Researcher: The target is a DNA-binding MarR family transcriptional regulator from Pseudorhizobium flavum: MPDDVRISGPVMLVLSALGATRNGICGNEILLTTGLDSGSLDPVLTQLERDGWVESDWEDIDPSELERPKRRLYALSDLGRSKTEQLLANLFQFAG

The starting antibody Fv, with heavy (HC) and light (LC) chains each numbered sequentially, is: VH: EVKLVESGGDLVKPGGSLKLSCAASGFEFDLSHMSWVRQTPDKRLEWVATINNSGSRTYYPDSVKGRFTISRDNAKNTLYLQIDSLKSEDTAIYFCARALLIIAFDYWGQGTSVTVSS VL: DIVMTQSPATLSVTPGDRVSLSCRASQTVSNFEHWYQQKSHESPRLLIKFADQLDSGIPSRFSGSGSGSDFTLSINSVEPEDVGVYYCQNMYRGQFTFGGGTKLEIK

This is the structural model for those sequences.
Amino acid sequence: MPDDVRISGPVMLVLSALGATRNGICGNEILLTTGLDSGSLDPVLTQLERDGWVESDWEDIDPSELERPKRRLYALSDLGRSKTEQLLANLFQFAG
Amino acid sequence: EVKLVESGGDLVKPGGSLKLSCAASGFEFDLSHMSWVRQTPDKRLEWVATINNSGSRTYYPDSVKGRFTISRDNAKNTLYLQIDSLKSEDTAIYFCARALLIIAFDYWGQGTSVTVSS
Amino acid sequence: DIVMTQSPATLSVTPGDRVSLSCRASQTVSNFEHWYQQKSHESPRLLIKFADQLDSGIPSRFSGSGSGSDFTLSINSVEPEDVGVYYCQNMYRGQFTFGGGTKLEIK
């Protein structure tokens, strides 16, 4: 029902990391970029994905070519990008 | 690697105008909010403008509103600051900065110097 | 309007000392408070974001703490390369405000 995302430091950090690229990025890259630990990151990603702001999917790669398992990649959805801009506009309290 | 290179600083007289530029590379410029922050001779840091990723929204403190105009050209990866009706108190080093969700400045250029003097 | 007050204005220390730099906001501003380091003849560098999150690549000897209106930057063992000026900054209701800075010197 509501698109109400609580504004917190971890949420803002995750939105910043995902907003800085069009490509999906894996959880380890988000940890490195944000400085968060996994205990802080996982609830944020779960909340954002549940609310439709974040999408995730497995890499489309051949594991034998890269010699590693597929990684879960996260990205902002179109909704997430739009909602992030609205969130930022509200922080500035624009009169127009 | 992120690079921000400012240019256009000069010595100008009160009442004059300047246009500063900032060339950006090493990141998705058109996904990033950008800001100008200045450092006055007494070493104080002052925010002077922010622009969102698309350029559709701009923000200024009251001290420069109406005189300063931030703009961007996403095709050229370039940020601009038009500074009009210059005053002696506008003398500063002007830094281009990438704004972390428009609340913090995570990358700064080396700055360009503006001096307003008779 | 928010005023960010930093203390002390200058801090002279010996390498290896543990130091703390204070930043006080004139009212409660939540944890939208950040720290920057500026070395001589350089641009500022983000150290700490959201009061306590180290920015990427910042040495672990730096830490931040605080909430509301009182914030602290700590260096648990000062190195000679830490000489510089440290600024706190908040964003509140569309205004970015920097503190006046704390100059860190080595004796």

Modeller: All structures and binding effects here are model predictions, not experimental measurements.

Researcher: The first mutant combines HC D30N with LC M91D. HC D30, in CDR-H1, forms a salt bridge with target R22, and LC M91, in CDR-L3, rests against target L91. What happens?

Modeller: It is expected to be a weaker binder. Neither new residue keeps a steady contact, and HC E28 also loses its bridge to target R22, although HC L101 gains target T84. Removing a complementary charge and putting a carboxylate beside a leucine could both be costly. The starting design remains the reference, the best so far.

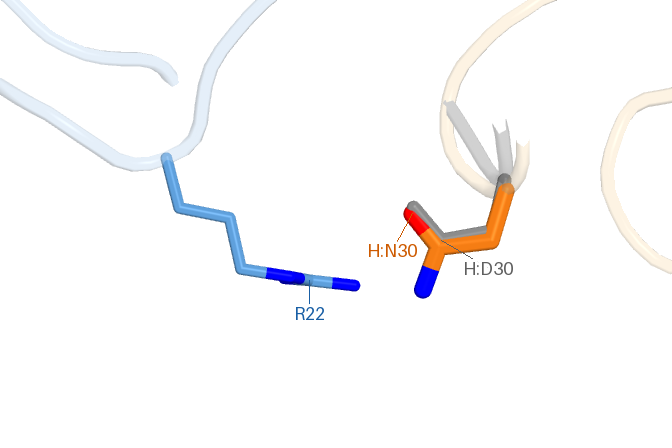
HC D30N beside target R22, with the old side chain gray, the new one orange and target residues blue. The close-ups each come from a single predicted structure, whose polar contacts are dashed; the text goes by what most predictions agree on, which may be fewer bonds.

Researcher: What about HC L31A/R57E with LC F50W/L54P? HC L31 contacts target T21 and R22, and HC R57 target A89. LC F50 covers target G9, M12 and L13, while LC L54 grazes target G35.

Modeller: That is expected to hurt badly, so it is dropped. No reliable binding arrangement emerges, leaving no contacts to show which replacement is responsible.

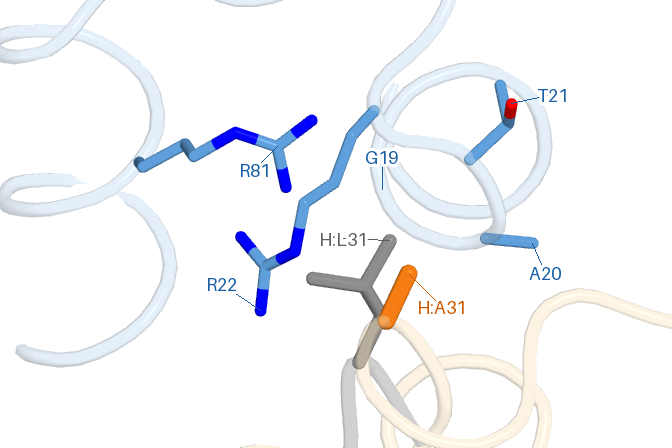
HC L31A with target G19, A20, T21, R22 and R81.

Researcher: In CDR-H3, HC L101 touches target M12, L15, S16 and L88, and HC I102 touches target L88 and F92. How does HC L101G/I102M fare?

Modeller: A weaker binder is expected, and the reference stands. The glycine only brushes target S16, and the methionine keeps just target F92. Also gone are the HC E28 salt bridge, the HC H33 hydrogen bond to target E85 and the LC F50 contact with target M12. The loop probably gives up hydrophobic contact with nothing to compensate.

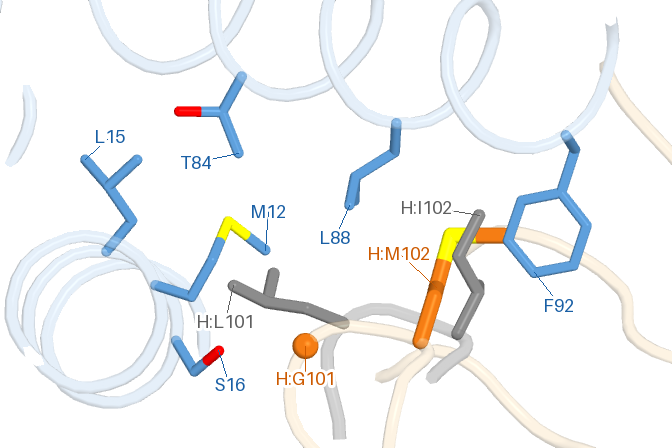
HC L101G/I102M with target M12, L15, S16, T84, L88 and F92.

Researcher: Take HC H33W/N53K with LC Q53I/R93T. HC H33 hydrogen-bonds to target E85 and touches L88, and HC N53 grazes that same glutamate. LC Q53 meets target L13, while LC R93 skims target L91, F92 and Q93.

Modeller: This mutant is expected to be a stronger binder and becomes the reference. HC W33 keeps the hydrogen bond and spreads over target E85, L88 and F92. HC K53 lies against target E85, though near the like charge of target R81. LC I53 contacts target L13 and G35, and LC T93 target F94, while LC F32 loses target L91. Broader nonpolar coverage may explain the gain, but no replacement can be credited alone.

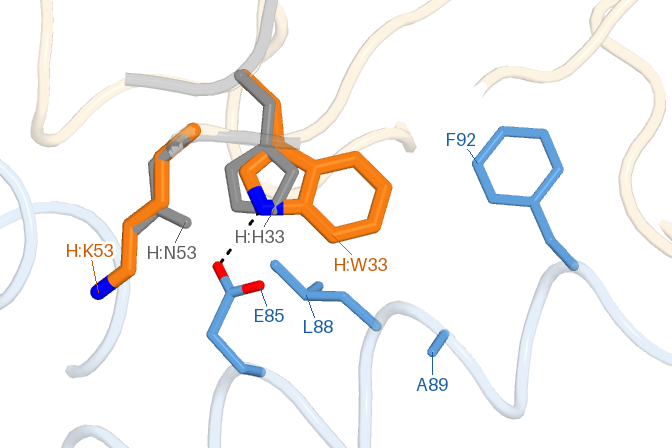
HC H33W/N53K with target E85, L88, A89 and F92.

Researcher: And HC L101Q with LC F50V? The leucine touches target M12, L15, S16 and L88, the phenylalanine target G9, M12 and L13.

Modeller: Little change is expected, so the reference stays. HC Q101 retains target S16 and L88, and LC V50 target G9 and L13. Both let go of target M12, suggesting those contacts are dispensable here.

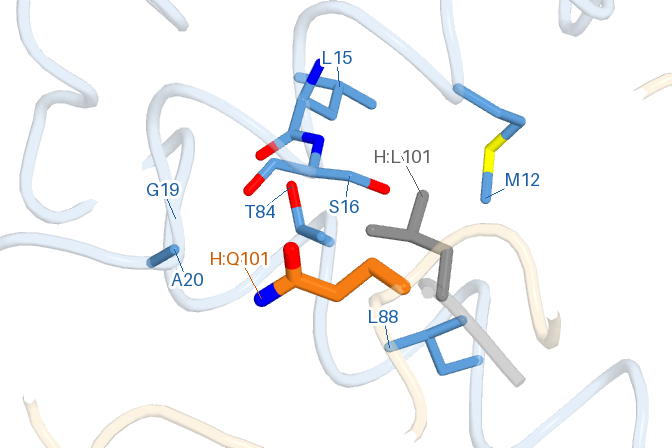
HC L101Q with target M12, L15, S16, G19, A20, T84 and L88.

Researcher: HC L31 now lies against target A20, T21 and R22, and LC I53 against target L13 and G35. What does HC L31F with LC I53P do?

Modeller: It is expected to be a much weaker binder and is set aside. HC F31 keeps those neighbours and adds target R81, and LC K49 gains contact with target T34. LC P53, however, leaves target L13 and only skims T34 and G35. Proline may distort CDR-L2, or the aromatic ring may fit poorly.

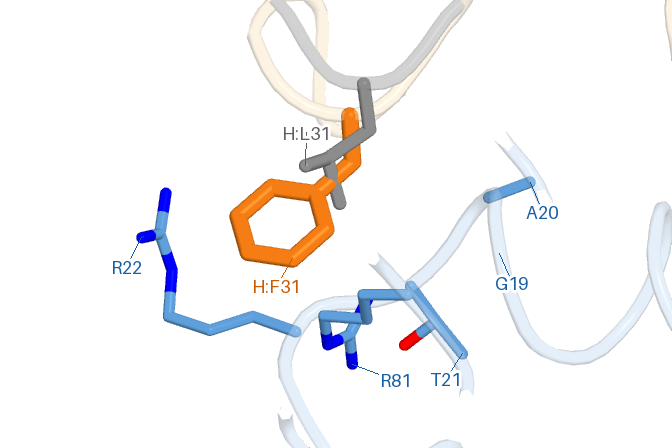
HC L31F with target G19, A20, T21, R22 and R81.

Researcher: Consider HC W33Y/R57S/I102M with LC T93N. HC W33 hydrogen-bonds to target E85 and covers L88 and F92. HC R57 meets target A89, HC I102 target L88 and F92, and LC T93 target F94.

Modeller: Binding is expected to stay about level, and the reference is kept. HC Y33 preserves the hydrogen bond and target L88, HC M102 keeps both partners, and LC N93 touches target F94 and A95. HC S57 has no lasting contact, HC W47 and T50 lose target F92, and LC I53 loses target G35. The retained contacts apparently suffice.

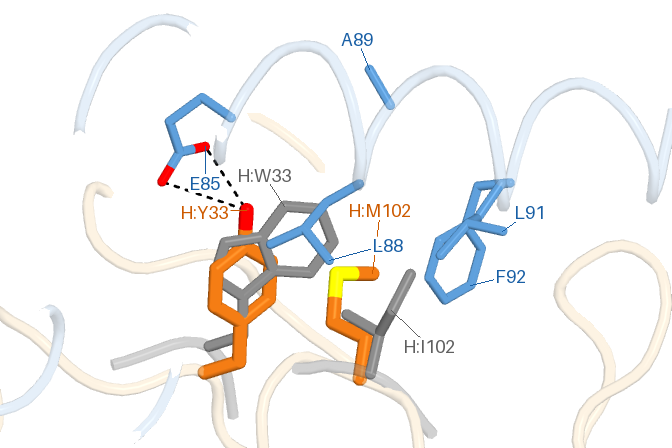
HC W33Y/I102M with target E85, L88, A89, L91 and F92.

Researcher: What of HC L31A with LC K49Y? The leucine sits against target A20, T21 and R22. The lysine, a framework residue, touches target L13 and hydrogen-bonds to the backbone of target T34.

Modeller: The pair is expected to hurt severely and is not kept. The complex has no dependable predicted arrangement. Both mutants containing HC L31A behave this way, which casts suspicion on shortening that leucine, though losing the lysine could also matter.

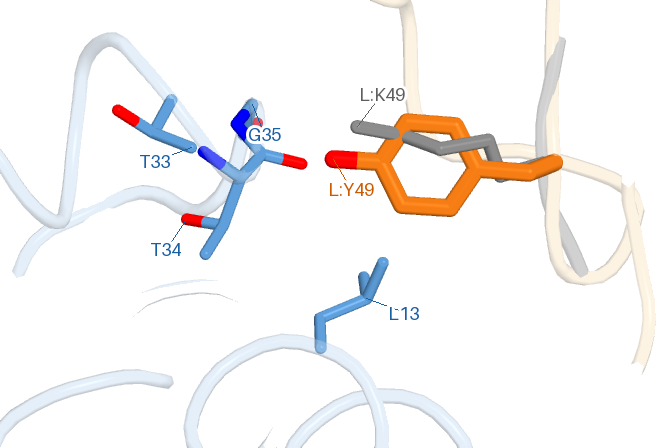
LC K49Y, laid onto the earlier design's pose, with target L13, T33, T34 and G35.

Researcher: How about HC W33Y/K53R? The tryptophan hydrogen-bonds to target E85 and covers L88 and F92, and the lysine lies against target E85, near R81.

Modeller: No real difference is expected, so the reference holds. HC Y33 keeps the hydrogen bond and target L88 but loses F92. HC R53 forms a salt bridge with target E85, yet remains near target R81, whose repulsion may offset the benefit.

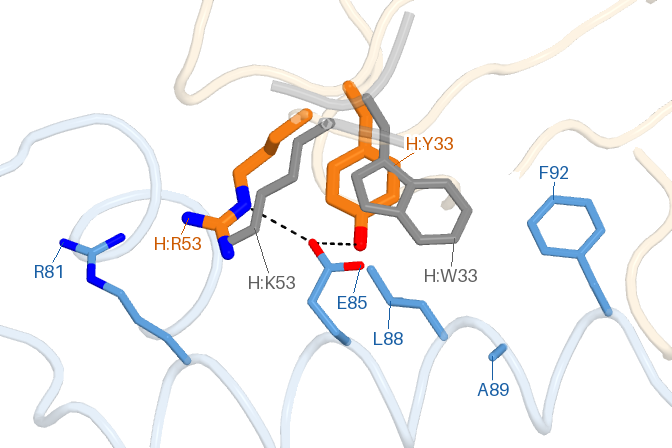
HC W33Y/K53R with target R81, E85, L88, A89 and F92.

Researcher: Back in CDR-H3, HC L100 touches target S16, and HC L101 target M12, L15, S16 and L88. What comes of HC L100F/L101G?

Modeller: These replacements are expected to help, and the mutant becomes the reference. HC F100 reaches across target L13, S16, A17 and T33, while HC G101 only brushes target S16 and L88. The same glycine appeared in a mutant predicted to be weaker, so context seems to matter. Here the ring may supply the missing hydrophobic contact while glycine gives it room.

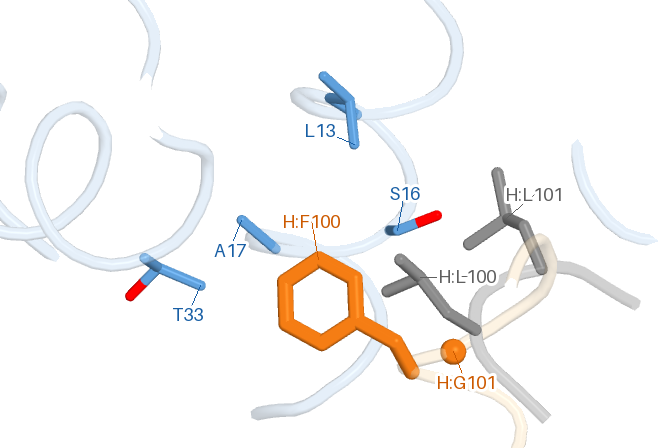
HC L100F/L101G with target L13, S16, A17 and T33, the old binder laid onto the new pose.

Researcher: And LC S56F/T93E? The serine hydrogen-bonds to the backbone of target L32, and the threonine lightly touches target L91, F94, A95 and G96.

Modeller: It is expected to bind much like the reference, which stays. LC F56 trades the hydrogen bond for nonpolar contact with target L32, LC E93 rests on target F94, and HC F100 loses target T33. Both replaced positions seem tolerant.

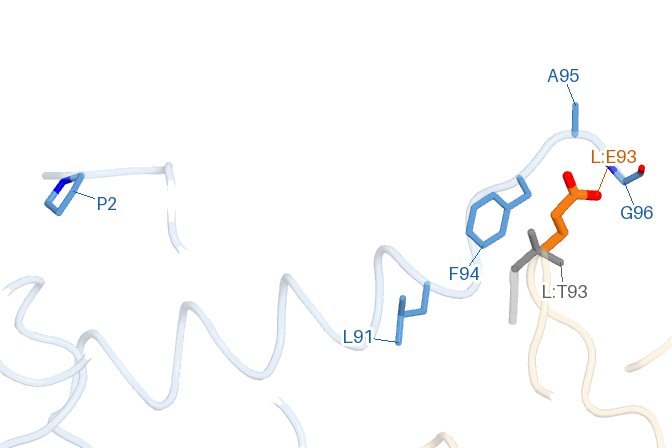
LC T93E with target P2, L91, F94, A95 and G96.

Researcher: Take HC I102F with LC F50W/I53E/F96Y. HC I102 contacts target L88, LC F50 target G9, M12 and L13, LC I53 target L13 and G35, and LC F96 target F92.

Modeller: A far weaker binder is expected, so none is kept. HC F102 touches target T84 and L88, and LC W50 and Y96 keep their partners. LC E53 leaves its neighbours and merely grazes target P10 and L36, while HC I103 loses target M12. A charge beside target L13 may be unwelcome, and the larger rings may crowd the interface.

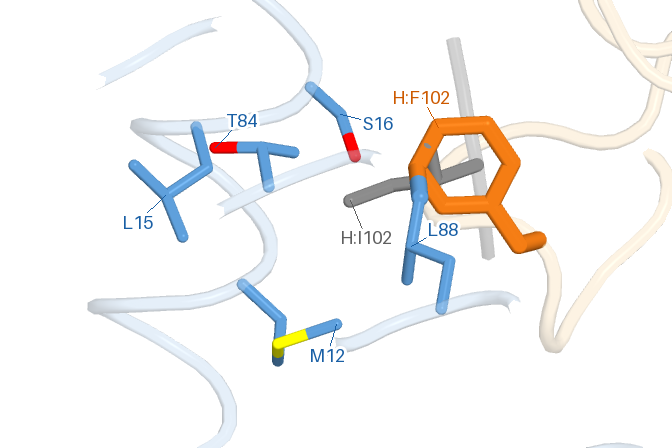
HC I102F with target M12, L15, S16, T84 and L88.

Researcher: What about HC I102G with LC M91F? The isoleucine lies against target L88, the methionine against target L91.

Modeller: This is expected to be a stronger binder, and it becomes the reference. LC F91 covers both target L91 and F92, while HC G102 just skims target L88 and F92. HC W47 loses target F92, and HC I103 target M12. Plausibly the ring suits this hydrophobic patch and the glycine makes space, but their effects are not separated.

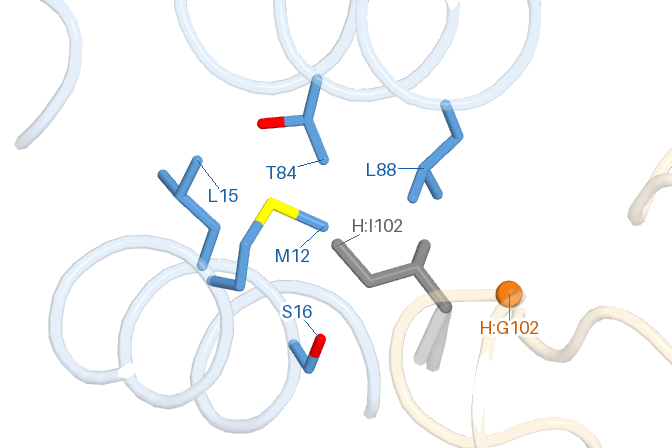
HC I102G with target M12, L15, S16, T84 and L88.

Researcher: Consider HC R57G/G102D with LC I53V/F91S. HC R57 meets target A89, and HC G102 skims target L88 and F92. LC I53 touches target L13 and G35, and LC F91 target L91 and F92.

Modeller: That is expected to hurt greatly, leaving the reference in place. LC V53 keeps its contacts, but the other new residues hold none steadily. HC W47 regains target F92, and LC K49 hydrogen-bonds to the backbone of target T33. Placing serine and aspartate by a hydrophobic patch probably outweighs those gains.

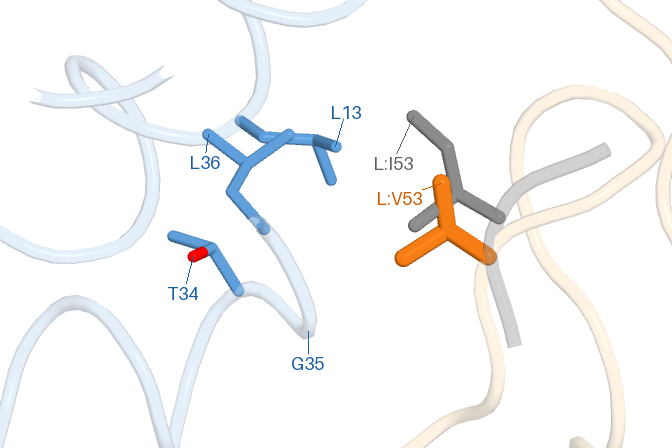
LC I53V with target L13, T34, G35 and L36.

Researcher: And LC F91S/Q95N? The phenylalanine covers target L91 and F92, while the glutamine has no lasting target contact.

Modeller: The mutant is expected to be a much weaker binder and is discarded. LC S91 hardly reaches target L91, and LC N95 grazes target A95. HC F100 gains target A17, while HC K53 loses target E85. Every mutant with a small polar residue at LC 91 is predicted to suffer, suggesting a need for hydrophobic bulk, although each carries other replacements.

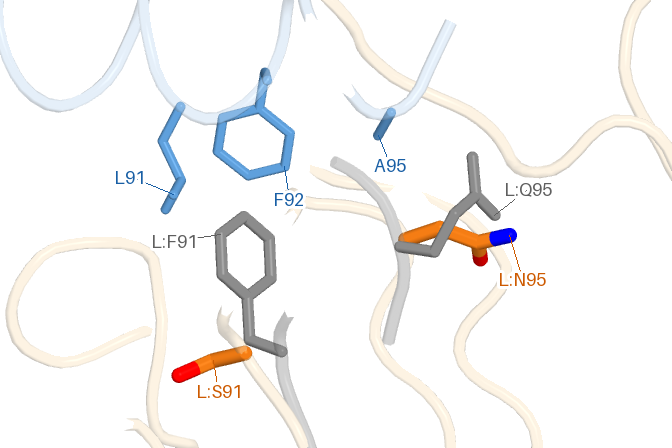
LC F91S/Q95N with target L91, F92 and A95.

Researcher: How does HC E28D/W33Y/A99I with LC T93N fare? HC E28 forms a salt bridge with target R22, and HC W33 hydrogen-bonds to target E85 and covers L88 and F92. HC A99 has no steady contact, and LC T93 brushes target L91 and F94.

Modeller: Binding is expected to be essentially unchanged, so the reference stays. The shorter HC D28 loses the bridge, while HC Y33 keeps the tryptophan's contacts. HC I99 grazes target F92, and LC N93 target F94 and A95. HC F100 gains target A17, HC K53 moves away from target E85 and R81, and LC I53 loses target G35. The contacts do not clearly explain why these shifts balance.

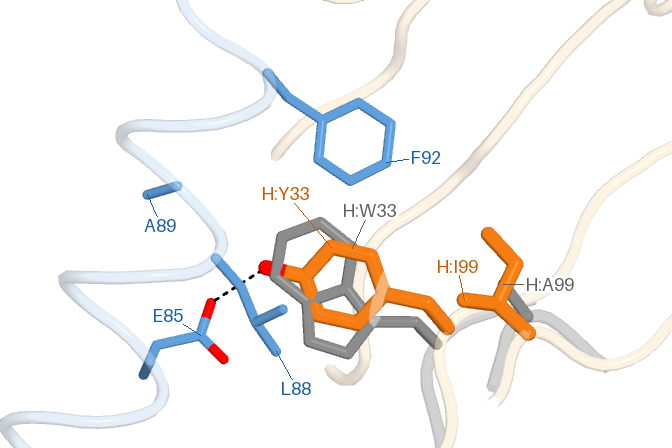
HC W33Y/A99I with target E85, L88, A89 and F92.

Researcher: Which design is best overall?

Modeller: The one carrying HC H33W/N53K/L100F/L101G/I102G and LC Q53I/M91F/R93T. It is expected to be a much stronger binder than the start, with a confidently predicted interface: VH: EVKLVESGGDLVKPGGSLKLSCAASGFEFDLSWMSWVRQTPDKRLEWVATINKSGSRTYYPDSVKGRFTISRDNAKNTLYLQIDSLKSEDTAIYFCARAFGGIAFDYWGQGTSVTVSS VL: DIVMTQSPATLSVTPGDRVSLSCRASQTVSNFEHWYQQKSHESPRLLIKFADILDSGIPSRFSGSGSGSDFTLSINSVEPEDVGVYYCQNFYTGQFTFGGGTKLEIK

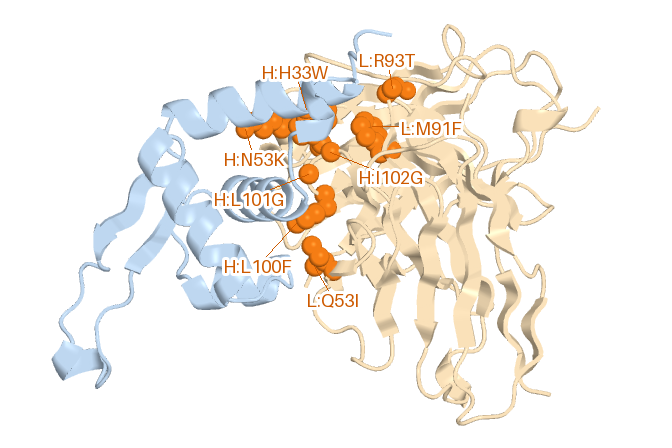
The whole final complex, target pale blue and binder pale orange, with side chains that differ from the start as orange spheres.

Researcher: What does this target want from a binder?

Modeller: The predictions favor hydrophobic coverage of two helical patches. Around target L88, L91 and F92, they favor aromatics: LC F91 and F96, HC Y59, and tryptophan or tyrosine at HC 33, which also hydrogen-bonds to target E85. Around target L13 and S16, they favor HC F100 and nonpolar residues at LC 50 and 53. Glycines at HC 101 and 102 suit the design when accompanied by the new phenylalanines, and HC G101 makes a backbone hydrogen bond to target S16.

At the edges, the best design keeps HC E28, D30 and L31 against target R22, and hydrogen bonds from LC K49 and G94 to the backbones of target T34 and L91. LC 93 accepts varied side chains. The predictions disfavor small polar residues at LC 91, proline or glutamate at LC 53, and replacing HC L31, with the caution that all these judgments come from combined replacements.